Reading a minibinder interface on a bacterial anti-sigma factor antagonist

The target, a bacterial anti-sigma factor antagonist: MLEGGRLGRSAVISPVGEVDMHESPALRETLLAAVADRPAAVVADLAGVTFMDSSGVATLVEAMKAAKAAGVRFSLCSMSGKVRDVFELARLDKFFTLAATRREALGG

The starting design, a 65-residue minibinder: MRSREELLDELLDEFPRAMRRYERAYRRAEREGPLTPAERRAFRREALESFRPLFEEFARRMRRA

Structure prediction before any mutation:
Amino acid sequence: MLEGGRLGRSAVISPVGEVDMHESPALRETLLAAVADRPAAVVADLAGVTFMDSSGVATLVEAMKAAKAAGVRFSLCSMSGKVRDVFELARLDKFFTLAATRREALGG
Amino acid sequence: MRSREELLDELLDEFPRAMRRYERAYRRAEREGPLTPAERRAFRREALESFRPLFEEFARRMRRA
Repeated sequence: MLEGGRLGRSAVISPVGEVDMHESPALRETLLAAVADRPAAVVADLAGVTFMDSSGVATLVEAMKAAKAAGVRFSLCSMSGKVRDVFELARLDKFFTLAATRREALGG
Repeated sequence: MRSREELLDELLDEFPRAMRRYERAYRRAEREGPLTPAERRAFRREALESFRPLFEEFARRMRRA
């Protein structure tokens, strides 16, 4: 279940459950649509994500690159330890803006 | 001669494209009906296993740039 929408001038996208090749296309569509609206920021809140594989990570990379091209700030927040481990294994933690909480990501 | 930034952009561009190929394979399999939990686990395992070698090669190239 993806929760999208604007919180003031920012958009928060909150996927829930497992993000694998089944769910990644819907997440991609949601994230790219949010970036296309050119809000001040797009935040992917991962608090509800219980599992993520490389397709989910690739989807977040796509969103980050699209946001950069559009001049939109893109942040991830609330990563579980397991999801964070996937990012750290790939050394991707250095290329995303990571926040512990949604409030921190939005206060930027 | 390539900068570290150019190598990074190349690899991060290639990674999503490679994963889109796996995504297309998943969608083709799903057209015949919902995948079983075992089938979903197999796709997840393949994705994780391809992820690691791509970024290990990236790390090697970055050390040389």

The binder lays two helices across the site. On the target, S54, V57, A58, V61, L89, A90, L92 and F95 form a largely nonpolar surface, with M21 and H22 on a nearby loop and the charges of E18, D20, R28, E62 and K65 around it. All structures and outcomes here are computed, with each effect judged by comparing predicted interfaces. Every variant is built on the working design, the best so far, and compared with it. Mutations always refer to the binder.

Problem. E30 in helix 1 hydrogen-bonds to target H22, and R40 in helix 2 forms a salt bridge with target D20. What follows from E30->M and R40->W?

Solution. The variant ranks lower, and the model cannot place it reliably on the target. Both mutations remove a polar partner for the same target loop, which may explain the loss, though their effects cannot be separated.

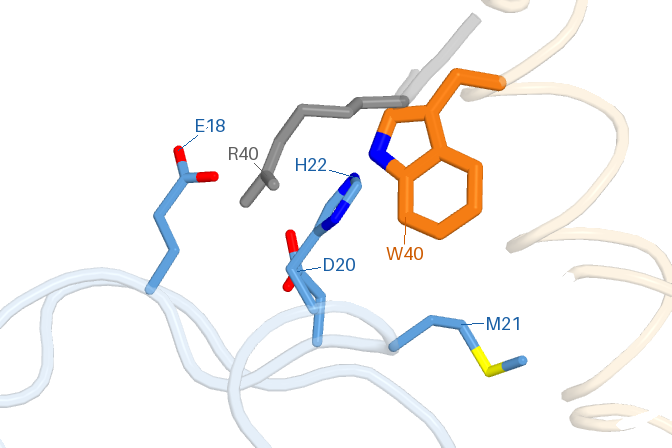
R40->W near target E18, D20, M21 and H22, with the old side chain in gray, the new one in orange and target residues in blue. Throughout, dashed lines are the polar contacts of just the one model drawn; the discussion ignores those that don't recur across predictions.

Problem. D13 grazes target K65, while R44 pairs with target E18 and rests against target D20 and F51. How does the design fare with D13->T and R44->K?

Solution. The pair is predicted to be damaging, and the binding position becomes uncertain. Lysine keeps the charge but lacks arginine's broad, flat hydrogen-bonding group. Losing the acid near target K65 could also matter.

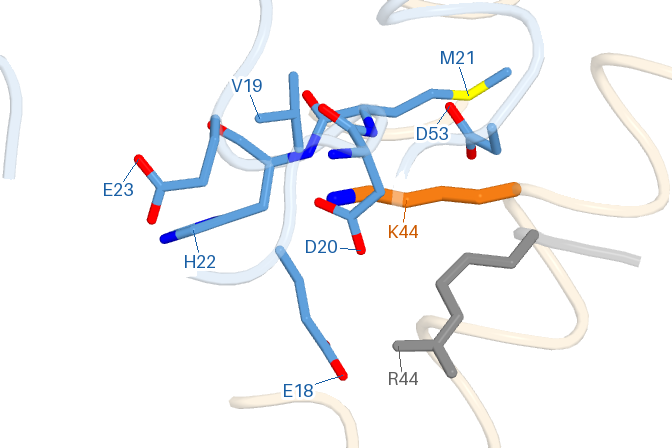
R44->K near target E18, D20 and D53, with the variant overlaid on the earlier design's pose.

Problem. In helix 1, L8 touches target F95, and F15 lies over target S54, V57 and A58. What if L8->W and F15->L trade one aromatic ring for another elsewhere?

Solution. This is a predicted loss, with no dependable model of the complex. Leucine may underfill the space at 15, or tryptophan may crowd position 8.

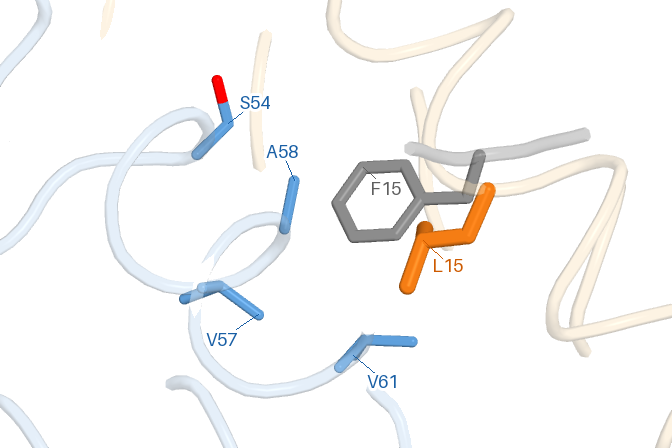
F15->L with target S54, V57, A58 and V61.

Problem. D9 lightly touches target K65. R20 forms a salt bridge with target E62 but also lies against the like-charged target R28. Where do D9->A and R20->W leave the design?

Solution. It ranks lower and finds no convincing placement. Any relief from repulsion is perhaps outweighed by the lost salt bridge, the bulk of tryptophan or the missing acid at 9.

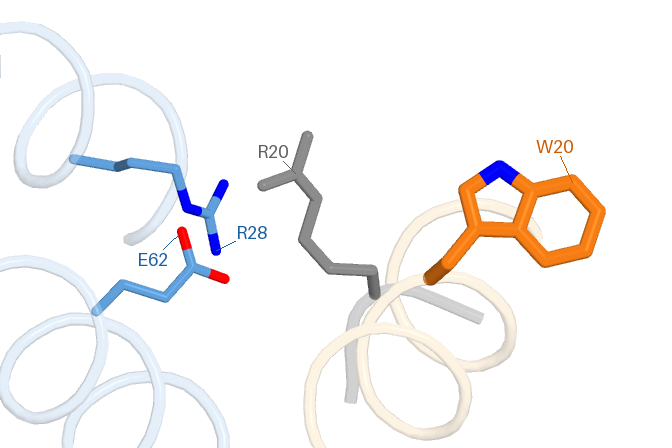
R20->W near target R28 and E62, with the variant superimposed on the earlier design's pose.

Problem. E23 touches target P25 and pairs with target R28, while the binder's F51 contacts target S54 and A90. What do E23->Q and F51->M do?

Solution. Together they are predicted to be damaging, leaving the docking unresolved. Glutamine keeps the shape of glutamate without the charge a salt bridge needs, a plausible cause, although position 51 changes too. The starting sequence remains the working design.

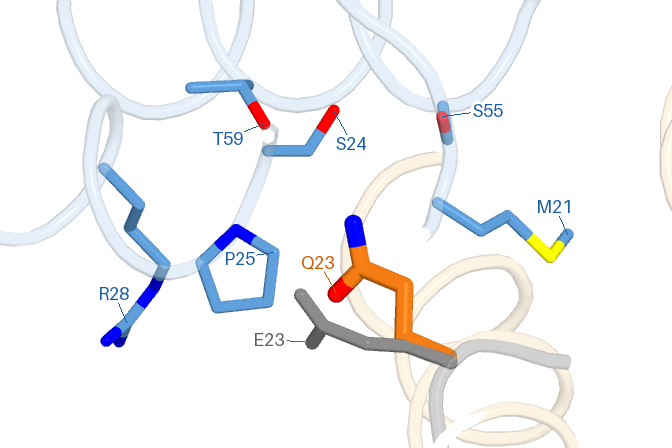
E23->Q among target residues including M21, P25 and R28.

Problem. Now F51->M, at the contact with target S54 and A90, comes with R52->L, whose arginine has no consistent target partner. How does this combination compare?

Solution. It ranks higher, and both mutations enter the working design. M51 retains the old contacts, L52 meets target L89, and binder R44 adds target D53. Leucine against leucine probably extends the nonpolar interface. Methionine at 51 is evidently acceptable here, which casts more suspicion on E23->Q without isolating it.

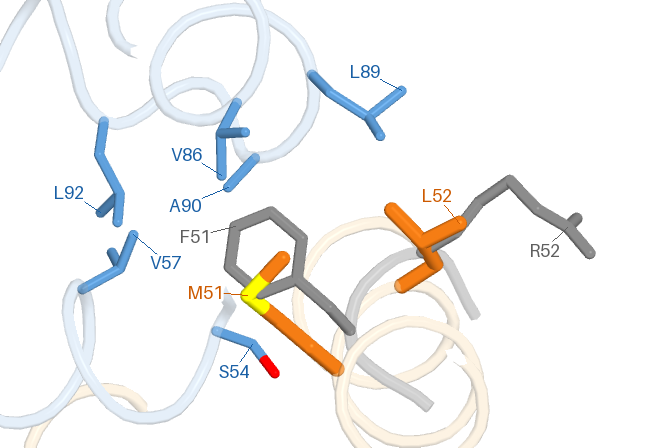
F51->M and R52->L with target residues including S54, L89 and A90.

Problem. P16 in helix 1 touches target E62. L48 in helix 2 contacts target L89 and makes a backbone hydrogen bond to target S54. What comes of P16->I and L48->R?

Solution. The result is a predicted gain, and both are carried forward. I16 reaches target V61, E62 and K65, whereas R48 only brushes target S54 and L89. Binder D9 now pairs with target K65 and binder M62 meets target F95, while binder A47 loses its backbone bond to target S54 and M51 leaves target A90. Replacing proline may steady the helix and add nonpolar surface, but neither mutation is tested alone.

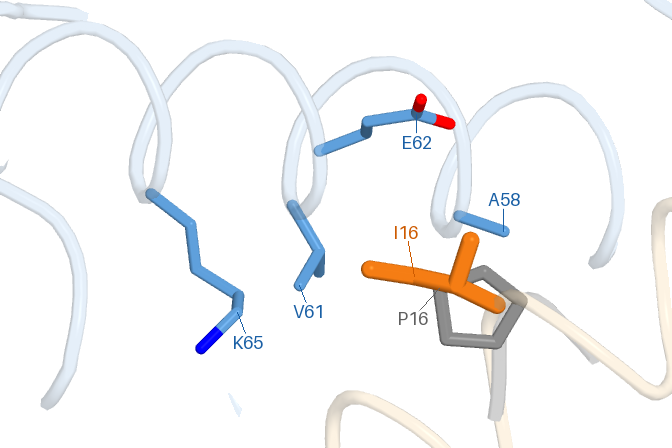
P16->I with target A58, V61, E62 and K65.

Problem. F15 now covers target S54, V57, A58 and V61. What is the effect of F15->V alone?

Solution. The variant ranks far lower, and no trustworthy complex emerges. Small target side chains such as serine and alanine leave room that a ring can occupy. Valine is probably too short to fill it, and it also suits a helix less well.

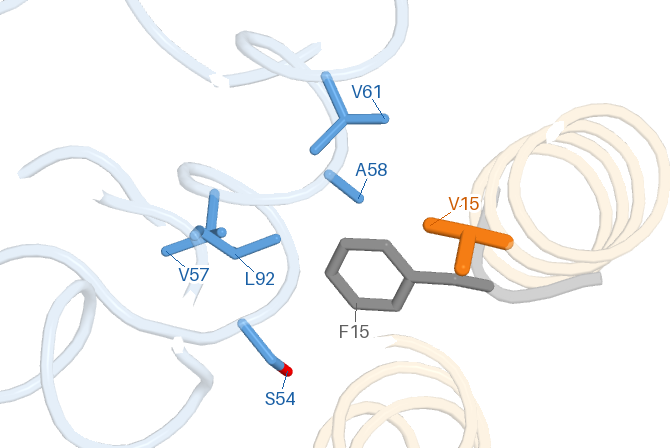
F15->V with target S54, V57, A58, V61 and L92.

Problem. A59 in helix 2 makes only a glancing contact with target R91. How is A59->R received?

Solution. It is predicted to be tolerated, ranking about the same, and is not adopted. R59 skims target L89 and R91, and binder M62 picks up target K94. The position seems peripheral enough for a long, charged side chain to make little difference.

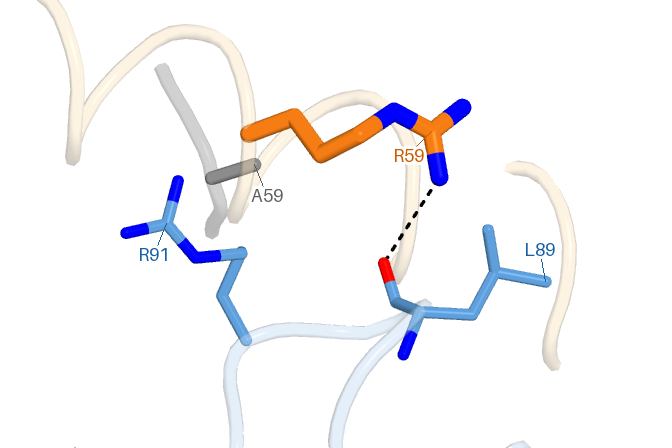
A59->R beside target L89 and R91.

Problem. L12, about a helical turn from F15, rests on target V61. What happens with L12->F?

Solution. This mutation is predicted to be advantageous and joins the working design. F12 keeps target V61 and extends to target M64, K65, L92 and F95, although binder M62 loses target F95. The ring appears to fill a nonpolar hollow that leucine only borders, and here the gain belongs to a single mutation.

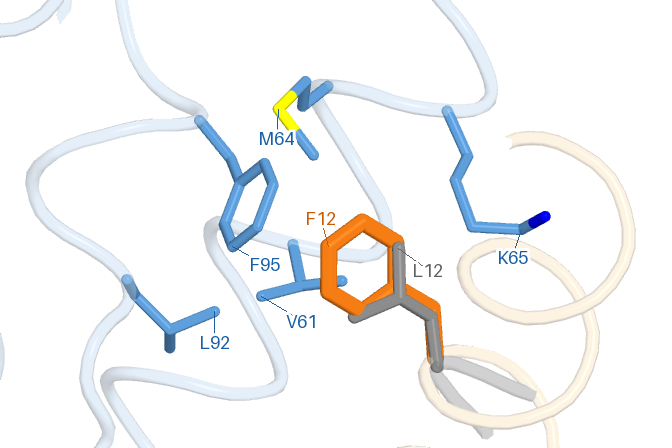
L12->F with target V61, M64, K65, L92 and F95.

Problem. A47 in helix 2 sits just within reach of target M21 and S54. What does A47->V bring?

Solution. It brings a predicted loss and is set aside. V47 does settle against target M21, but binder F55 loses target L92, and binder R63 approaches the like-charged target R91. The branched side chain may nudge helix 2 out of place, so a local contact comes at a cost elsewhere.

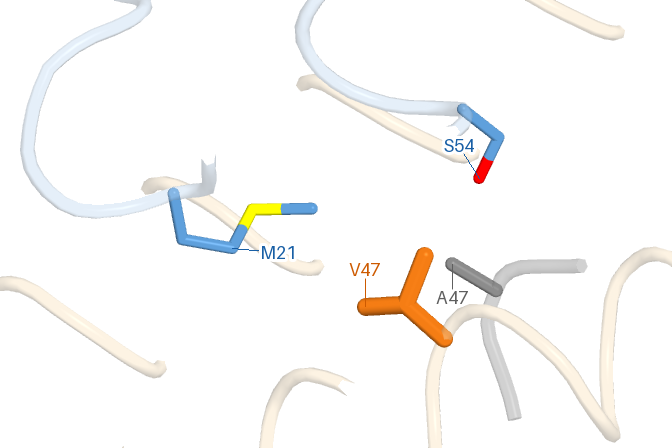
A47->V beside target M21 and S54.

Problem. L8 contacts target F95, and Y22 contacts target M21. How do L8->T and Y22->F rank?

Solution. They rank higher, and the working design takes both. T8 and F22 touch the same target residues as their predecessors, so the contacts do not explain the gain. Shedding a hydroxyl beside methionine, or bulk beside the enlarged residue 12, might help.

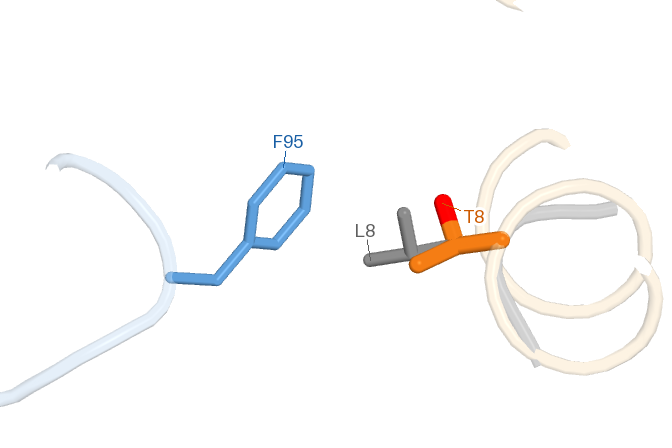
L8->T beside target F95.

Problem. F55 in helix 2 lies against target A90 and L92. What does F55->L do on its own?

Solution. The predicted loss is large. L55 keeps target A90 but loses target L92, and binder L52 parts from target L89. The ring's reach apparently helps seat this stretch of helix, something a smaller nonpolar residue cannot match.

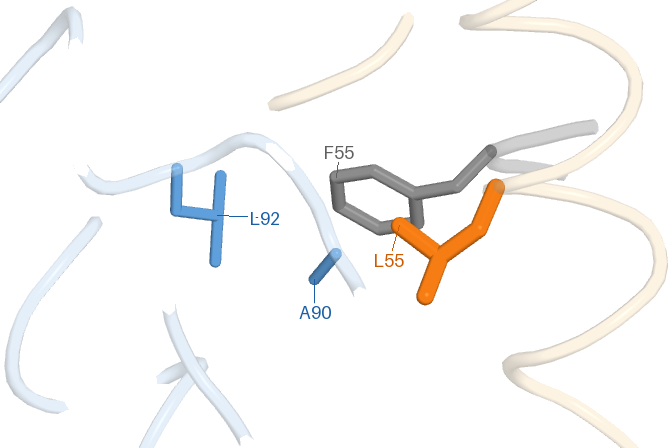
F55->L with target A90 and L92.

Problem. F15 spans target S54, V57, A58 and V61, and F55 spans target A90 and L92. What if F15->L and F55->L are made together?

Solution. The variant ranks far lower, with no reliable binding arrangement. Each helix gives up a ring, probably leaving the nonpolar surface underfilled. Since F55->L is already very costly alone, the share due to F15->L is unclear.

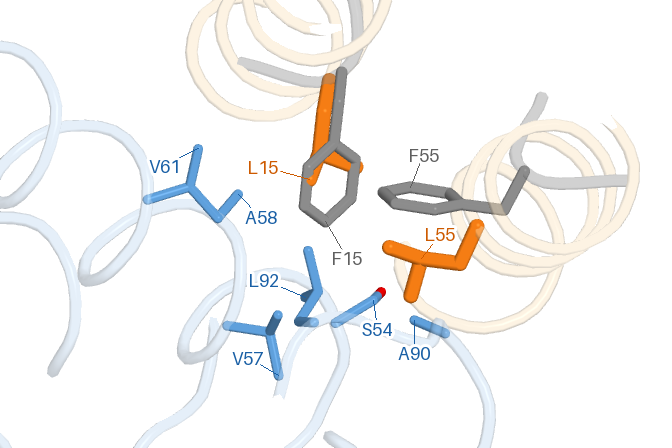
F15->L and F55->L with target S54, V57, A58, V61, A90 and L92.

Problem. E5, early in helix 1, forms a salt bridge with target K68. What is expected when E5->R accompanies F15->L, over target S54, V57, A58 and V61?

Solution. The combination is predicted to be severely damaging, and the model settles on no clear placement. Arginine would put a positive charge near lysine, so either mutation could be responsible. Still, every variant that shrinks F15 has ranked lower.

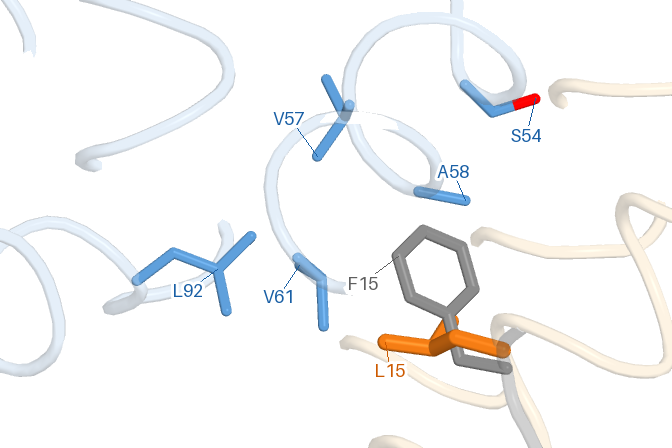
F15->L with target S54, V57, A58, V61 and L92.

Problem. R4 has no lasting contact with the target. How does R4->K fare alongside F55->L, at the contact with target A90 and L92?

Solution. This variant ranks far lower. K4 remains unengaged, L55 holds only target A90, binder L52 loses target L89, and binder F15 slips off target V61. The resemblance to F55->L alone points to the missing ring as the main cause.

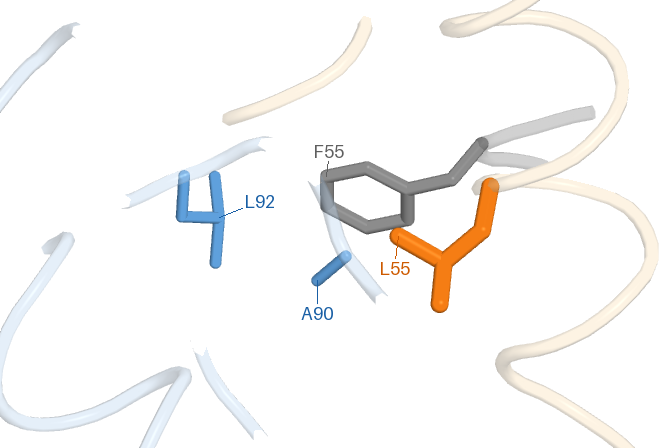
F55->L next to target A90 and L92.

Problem. L11, in helix 1, has no regular target partner. What results from L11->W?

Solution. A large predicted loss follows. W11 merely grazes target L92, and the interface rearranges. Binder R40 gains target H22 and binder F58 gains target R91 and L92, but binder R44, M51 and L52 lose target D53, S54 and L89, respectively. The bulky ring may disturb how the binder's helices fit together.

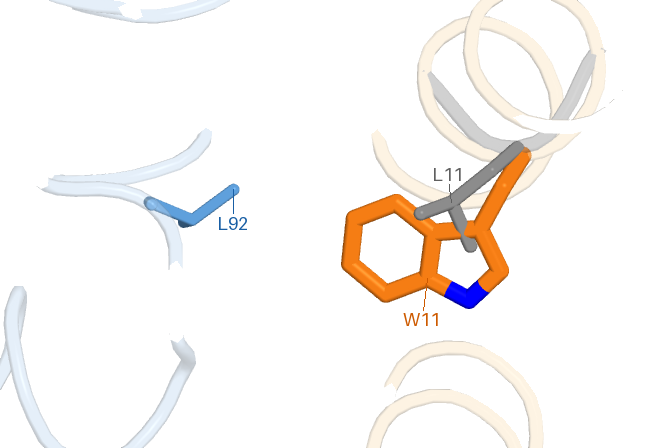
L11->W near target L92.

Problem. I16 rests on target V61 and E62, and E30 hydrogen-bonds to target H22. What is the outcome of I16->M and E30->H?

Solution. The pair is predicted to be strongly damaging, and its position on the target is uncertain. Flexible methionine may fit less snugly than isoleucine, and histidine may not reproduce glutamate's hydrogen bond. Both variants that replace E30 rank lower, though each carries another mutation.

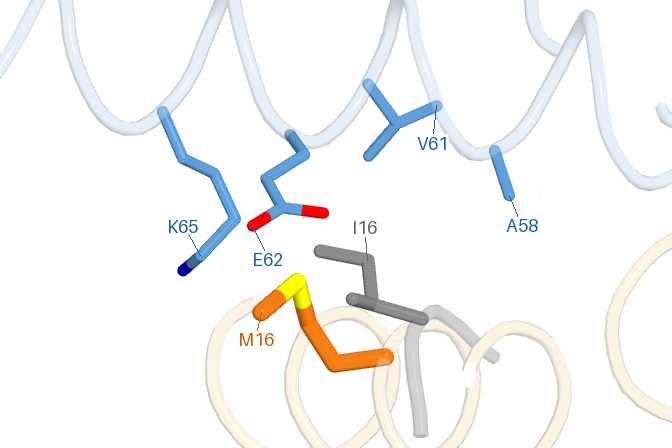
I16->M near target A58, V61, E62 and K65, with the variant overlaid on the earlier design's pose.

The best design overall is the one reached with L8->T and Y22->F, which also carries L12->F, P16->I, L48->R, F51->M and R52->L. It ranks far higher than the start, and its interface is predicted with confidence.

The final sequence: MRSREELTDELFDEFIRAMRRFERAYRRAEREGPLTPAERRAFRREARESMLPLFEEFARRMRRA

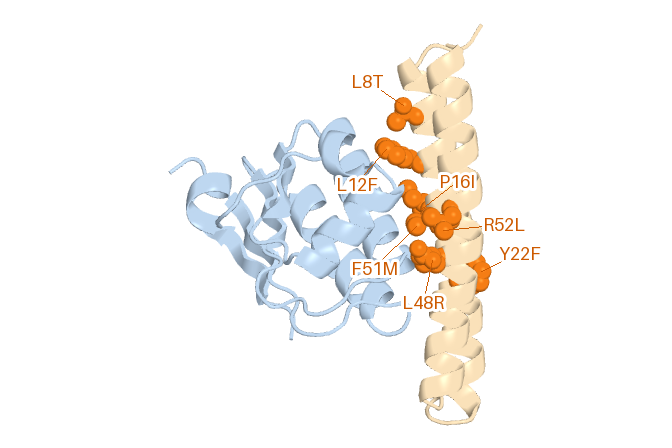
The whole final complex, with the target in pale blue, the binder in pale orange and side chains that differ from the start as orange spheres.

What does this target want from a binder? The predictions favor aromatic rings on its nonpolar surface, and single mutations support each of them: F12 between target V61, M64, L92 and F95, F15 over target S54, V57, A58 and V61, and F55 against target A90 and L92. Nonpolar side chains continue the interface, with I16 at target V61, M51 at target S54, L52 at target L89 and F22 at target M21, although these arrive only in paired changes.

Around the edge, the predictions favor keeping complementary polar groups. Binder acids E5, D9, D13 and E23 face target K68, K65 and R28. Binder arginines R20, R40 and R44 face target E62, D20 and E18, and binder E30 hydrogen-bonds to target H22. This evidence is less direct, because none is mutated alone.

The changes to avoid are smaller side chains at binder positions 15 and 55, tryptophan at 11 and valine at 47. In these models, extra bulk pays where the target has room for it, and costs where it displaces contacts already made.